Q: The target is a UpxY family transcription antiterminator from Chlorobiaceae.

Target sequence: MTNEEKKNGCWYAVYVRSRYEKKVHQYLLEKGLSSFLPLIETLRQWSDRKKRVEEPLIRGYVFVHINYHKEHVHVLETDGVVKFIGIGKTPSVISERDIDWLKRLAHEPDAIGETVVSIPVGKRVRVLAGPFKDMEGVVKKEGREERLVVYFDSIMQGVQITIAPELLAPIEKASLEQSPETKKPGRHEVESAIRHMAHS

Starting minibinder sequence: QPEFDTEEDADILLDALIDAYLEKGFRPNMEKGDFAQFASLFKALALQGNYLNMEKLLDEYGVTEEEYNEIMEKAKAAQ

Computed backbone of the complex, before any changes:
Amino acid sequence: MTNEEKKNGCWYAVYVRSRYEKKVHQYLLEKGLSSFLPLIETLRQWSDRKKRVEEPLIRGYVFVHINYHKEHVHVLETDGVVKFIGIGKTPSVISERDIDWLKRLAHEPDAIGETVVSIPVGKRVRVLAGPFKDMEGVVKKEGREERLVVYFDSIMQGVQITIAPELLAPIEKASLEQSPETKKPGRHEVESAIRHMAHS
Amino acid sequence: QPEFDTEEDADILLDALIDAYLEKGFRPNMEKGDFAQFASLFKALALQGNYLNMEKLLDEYGVTEEEYNEIMEKAKAAQ
Repeated sequence: MTNEEKKNGCWYAVYVRSRYEKKVHQYLLEKGLSSFLPLIETLRQWSDRKKRVEEPLIRGYVFVHINYHKEHVHVLETDGVVKFIGIGKTPSVISERDIDWLKRLAHEPDAIGETVVSIPVGKRVRVLAGPFKDMEGVVKKEGREERLVVYFDSIMQGVQITIAPELLAPIEKASLEQSPETKKPGRHEVESAIRHMAHS
Repeated sequence: QPEFDTEEDADILLDALIDAYLEKGFRPNMEKGDFAQFASLFKALALQGNYLNMEKLLDEYGVTEEEYNEIMEKAKAAQ
């Protein structure tokens, strides 16, 4: 953890109990802590009518802008908080870019599909215009349909977006293309591949 | 309730996944990614205690409840 992170505060992701996102967000705000919970509007069938409800864009996470050294205990003591997202005892800092992208995605509920945990494989692109301008992601082919997946590595979550293909431009660093044809690997090869993925 | 949120326990879980892959024909949906990617994400989520997203990952890779339970039972026995 850098001196600047200790002094000025940073963004962190907090894993929370199922269906506790709104409660934790509220509790953190009541404690005077900076909390962000991206919500999207959905229409739910409620008896004989449709009702607009707000649901987490990404289930299981609340984001906090805190001085970790001074304030992490107050976050952990909050009912519904499980742990900070990170490696071992070191929390992962969420970039300002990722927070900005989450905020912008939350304002466009009609474009948002289900989130995914798996890392998309396909052509890397940048959005040229519209509410998602300058976001980067991977175009994932699913049958005959293509979707833009914006992946947030620090929380292992991808947001699927419906967007007109003409608004996408390839990024000069081409997407990964791999031939799947290989012999069945031995244990050592499998372990090495897994270790390589963890370093990425 | 056994948990796999230490590095040692997550490695035990990872070994159970690898054994299932190599010895029992466990094949999560390879078309969405390879086994190494699946195993790396599964271990990372286990280290976090992030069972909500572990379940989601299993669903995305088409892992059946029977396959998951068998792997978890083996891992628990090795703890």

A: All structures and outcomes here are computed predictions, plausible but not verified by measurement.

Q: The binder's L57, in helix 3, rests against the target's V117. Does L57S favour or disfavour binding?

A: It is predicted to disfavour binding, so the starting design remains the running best. Serine only grazes V117, and binder helix 1 changes partners, with D15 trading its salt bridge to target R187 for one to R195. A small polar side chain probably cannot cover the valine as leucine does.

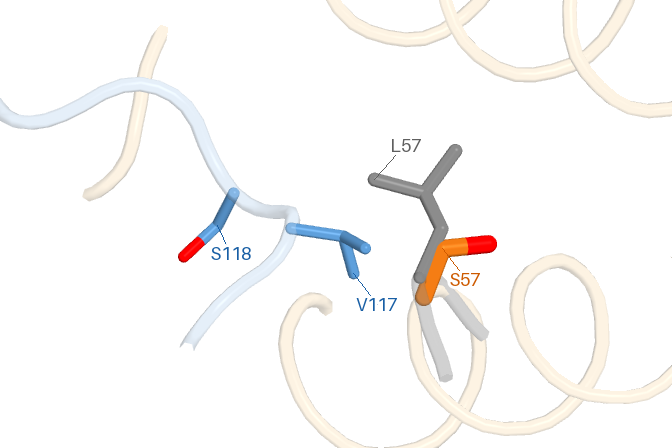
L57S beside target V117 and S118, with the old side chain gray, the new one orange and target residues blue. In every panel, a dashed line is a polar contact in that particular model; the description keeps to bonds found in a majority of the models.

Q: N53, also in binder helix 3, hydrogen-bonds to target Y61 and Q157 and touches V117. Following N53M, how does the mutant compare with the running best?

A: Its predicted binding is far worse. It has no reliable placement on the target, so its contacts are unknown. Methionine may be too long for this spot, and it is a poor substitute for a hydrogen-bonding amide.

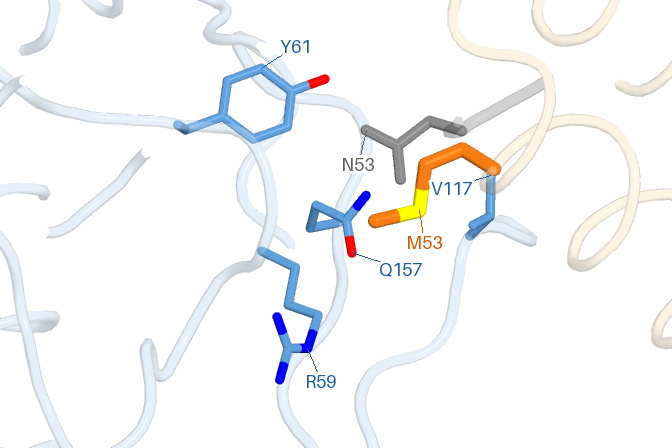
N53M among target R59, Y61, V117 and Q157.

Q: In binder helix 2, Q37 touches target I119 and M197, while Q48 lies against target I85. Is Q37F with Q48F an upgrade for binding?

A: No, it's a large predicted downgrade, with no convincing bound arrangement. Rigid rings may not fit where flexible polar side chains do, but neither substitution can be blamed individually.

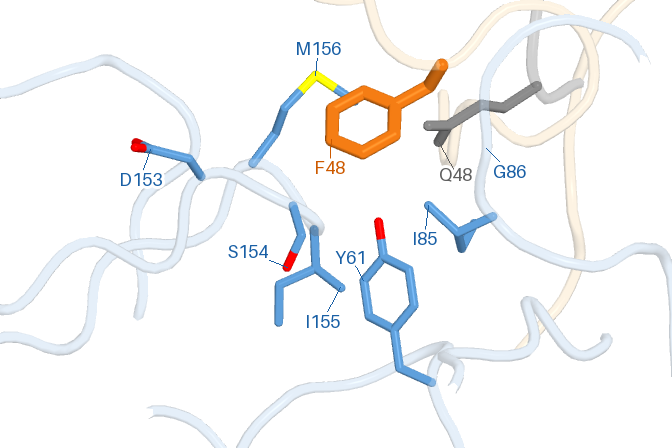
Q48F overlaid on the earlier design's pose, near target Y61, I85, I155 and M156.

Q: The binder's E60, in helix 3, lies along target V116 and V117. It hydrogen-bonds to the backbone of V117 and S118, and to the S118 side chain. Does E60D help or hurt binding?

A: It is expected to hurt badly, and the mutant finds no dependable pose. Aspartate keeps the charge but is one carbon shorter, which suggests that the carboxylate needs glutamate's reach to make those bonds.

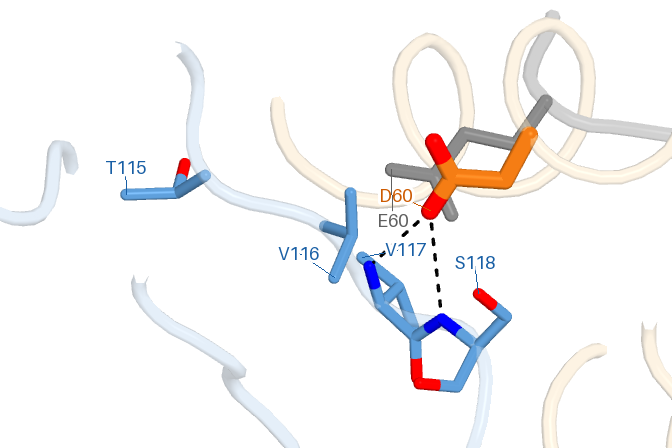
E60D alongside target T115, V116, V117 and S118.

Q: Binder L45, in helix 2, contacts target M156, and binder E60 holds that same V116 to S118 stretch. How does L45M with E60L compare with the running best?

A: Modelled binding is much worse, and where the mutant sits is uncertain. Leucine cannot make glutamate's side-chain hydrogen bonds, a likely cause given E60D, though L45M may also contribute.

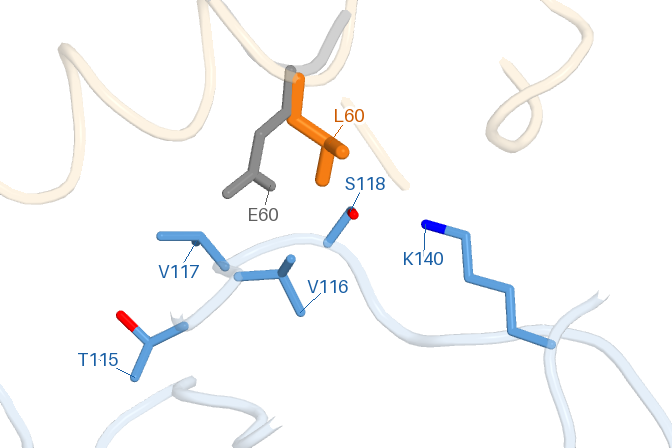
E60L overlaid on the earlier design's pose, near target T115 to S118 and K140.

Q: A36, in binder helix 2, nestles against target A193 and I194. Is A36R an upgrade?

A: No, it's a predicted downgrade. Arginine keeps I194 and reaches target M197 but gives up A193, and the binder's neighbouring Q37 loses target I119. A small side chain probably lets the two helices sit together better than a long, charged one.

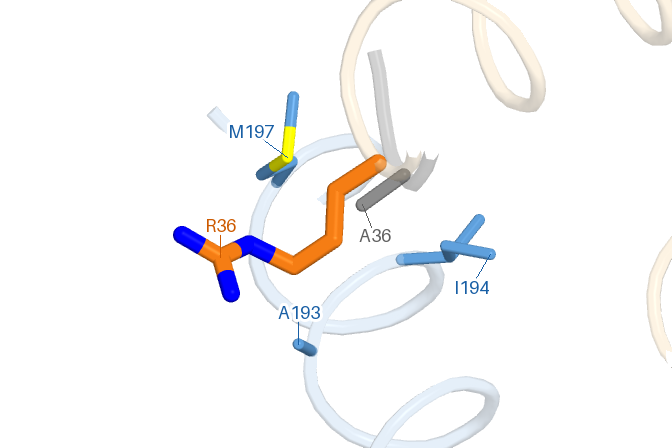
A36R facing target A193, I194 and M197.

Q: Binder Q37 touches target I119 and M197, and binder L45 touches target M156. Comment on whether Q37Y with L45F favours binding.

A: The pair favours binding in the predictions, and this mutant becomes the running best. Y37 keeps M197, leans on target S118 and hydrogen-bonds to the I119 backbone. F45 spans target M156 and V117.

Nearby, binder L41 shifts from I119 to S118, binder Q48 gains a hydrogen bond to target Y61, and binder N53 loses its bond to target Q157. The rings plausibly fill the interface more fully, though this mutant alone cannot divide the credit.

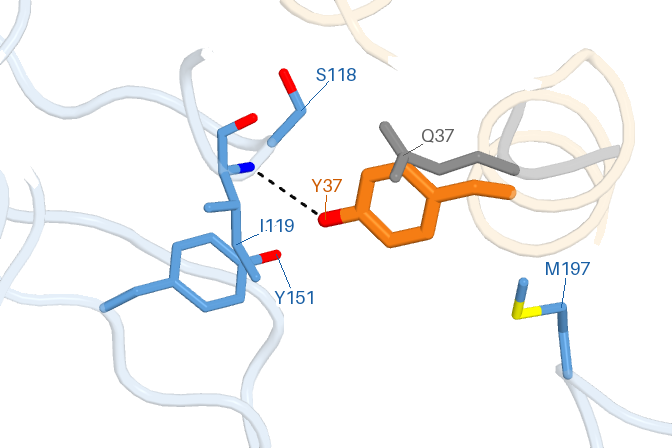
Q37Y among target S118, I119, Y151 and M197.

Q: R27, in a binder loop, has no lasting contact with the target in the new running best. How does binding compare after R27V?

A: It is predicted to be comparable, and the substitution is not kept. Valine makes no consistent contact either, so this side chain probably contributes little to the interface.

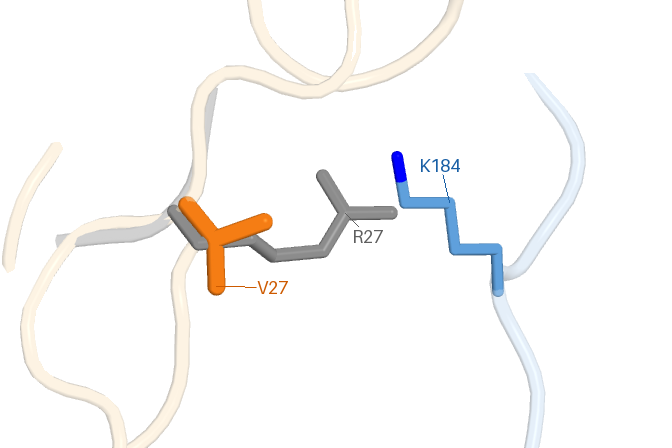
R27V shown with target K184.

Q: The binder's Y37 contacts target S118 and M197 and bonds to the I119 backbone. Is Y37L an upgrade over the running best?

A: No, it's a steep downgrade in computed binding. Leucine touches I119 and M197, but the hydrogen bond is gone, and binder L41 loses S118. Hydrophobic contact alone seems insufficient here, where tyrosine offers both a long ring and a polar tip.

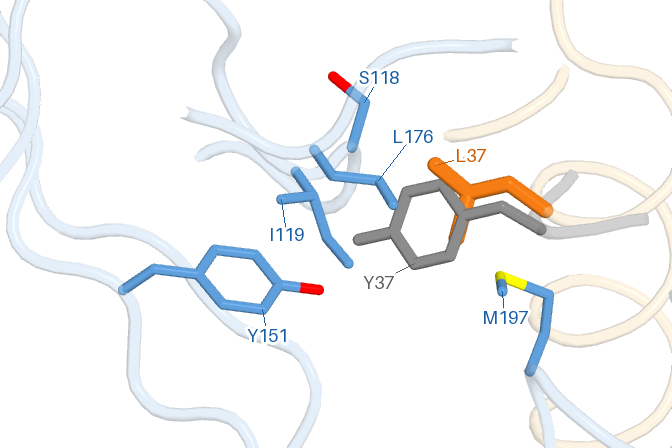
Y37L near target S118, I119, Y151 and M197.

Q: K56, in binder helix 3, hydrogen-bonds to the backbone and side chain of target T115 and lies across V117. Does K56Y favour or disfavour binding?

A: It strongly disfavours predicted binding, leaving no trustworthy pose. Lysine's flexible chain can cover the valine while its amine reaches the threonine, and a stiff ring probably cannot do both.

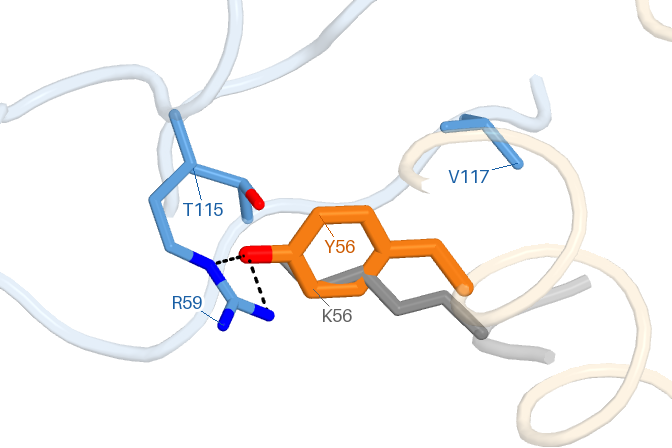
K56Y beside target R59, T115 and V117.

Q: Binder L41, in helix 2, sits against target S118 and M156, and binder N50, in the following loop, against target Y15. Following L41Y and N50F, how does the mutant compare?

A: It is expected to bind far worse than the running best, and no clear complex emerges. Either ring might crowd the interface, but their effects cannot be separated.

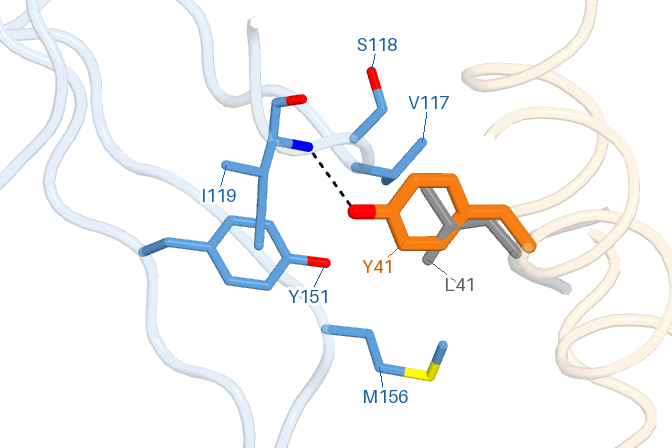
L41Y among target V117, S118, I119, Y151 and M156.

Q: S40, in binder helix 2, touches target M197, while binder E60 contacts target V116 and bonds to V117 and S118. Is S40F with E60V an upgrade?

A: No, the prediction is a large downgrade. F40 reaches target M156, M197 and A198, but V60 only brushes V117 and S118, and binder K56 loses its hydrogen bonds to target T115. Losing this polar network is the likely cause, in line with the other E60 mutants, although the effect of S40F alone is unknown.

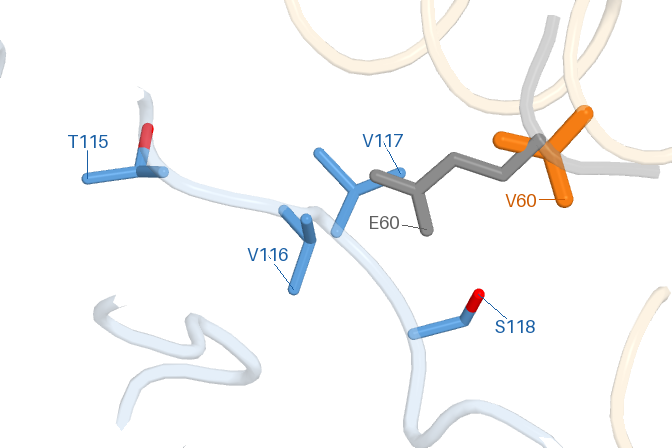
E60V alongside target T115, V116, V117 and S118.

Q: Binder F45 covers target V117 and M156. Does reverting it with F45L favour or disfavour binding?

A: It disfavours modelled binding, so F45 stays. Leucine keeps M156 but loses V117, and the return of binder N53's hydrogen bond to target Q157 does not make up for it. This isolates a benefit of phenylalanine when Y37 is present, probably from bridging both hydrophobic side chains.

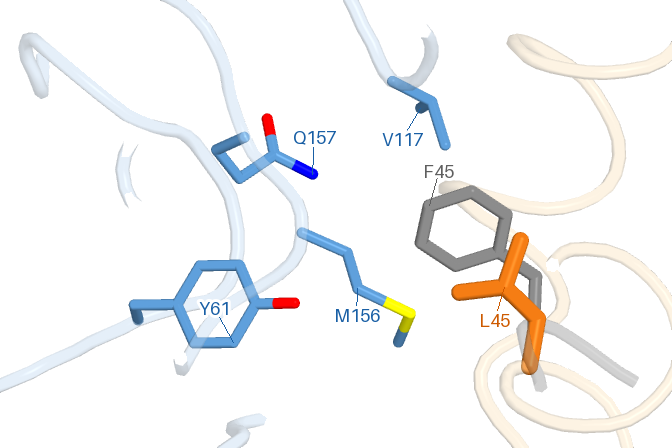
F45L among target Y61, V117, M156 and Q157.

Q: In the running best, binder N53 simply rests on target V117. Following N53S, how does binding compare?

A: The mutant is predicted to bind better and becomes the running best. Serine gives up V117 and hydrogen-bonds to target Q157, restoring a link lost when Y37 and F45 came in. Together with N53M, this suggests that the site suits a compact polar residue.

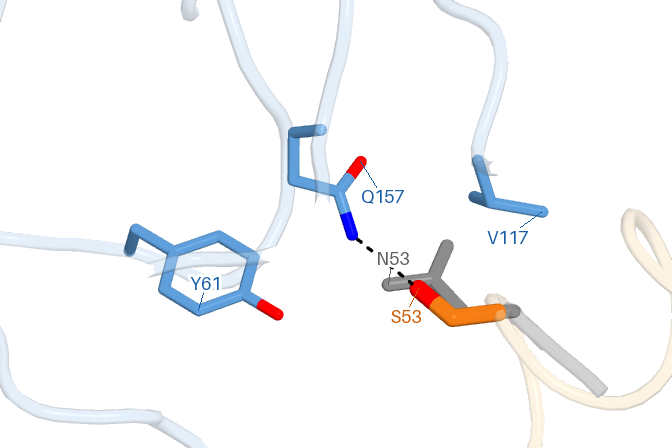
N53S beside target Y61, V117 and Q157.

Q: L22, in binder helix 1, leans on target R187, and the binder's loop residue G49 just grazes target Y15. Is L22I with G49F an upgrade?

A: No, it's a major predicted downgrade. I22 meets target E191 instead, and F49 contacts target V82. R187 also loses its salt bridge with binder D15 and its contact with binder I18. Branching close to the backbone may disturb helix 1, or replacing glycine may strain the loop, but the pair leaves the cause open.

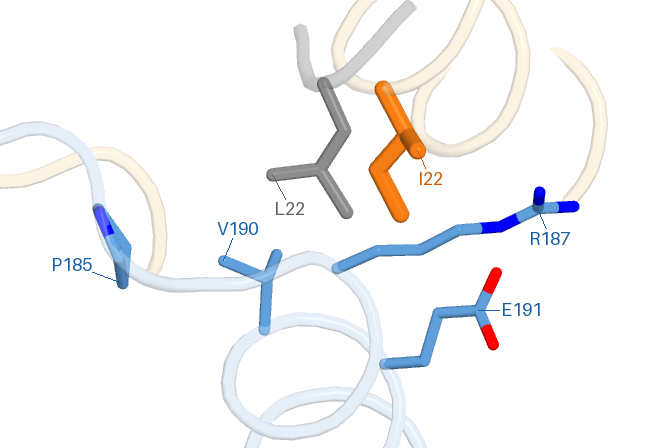
L22I near target P185, R187, V190 and E191.

Q: Which design is best overall?

A: The one carrying Q37Y, L45F and N53S. It is predicted to bind far better than the start, with a confidently modelled interface.

Its sequence: QPEFDTEEDADILLDALIDAYLEKGFRPNMEKGDFAYFASLFKAFALQGNYLSMEKLLDEYGVTEEEYNEIMEKAKAAQ

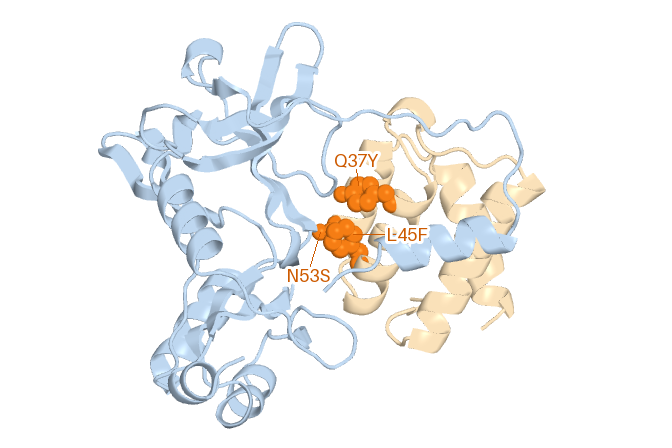
The whole final complex, with the target pale blue, the binder pale orange and the side chains that differ from the start as orange spheres.

Q: What does this target want from a binder?

A: The predictions favour hydrogen bonds and close packing along the target's loop from T115 to I119. On the binder, that means a full-length glutamate at 60, lysine at 56, tyrosine at 37 for the backbone bond, and leucine at 57 to cover target V117. They also favour phenylalanine at binder position 45, bridging target V117 and M156, and a small polar serine at 53, facing target Q157.

Against the target's helix from R187 to M197, they favour keeping binder A36 small. The best design also retains hydrophobic contacts there from binder L14, I18 and L22, and salt bridges from binder D15 and D19 to R187, though none of these is tested alone.

The predictions argue against shortening E60 or making it hydrophobic, and against serine at 57, leucine at 37, arginine at 36, methionine at 53 or tyrosine at 56. Aromatic rings at binder positions 40, 41, 48, 49 and 50 appear only in poorly faring double mutants, so they call for caution without being individually ruled out.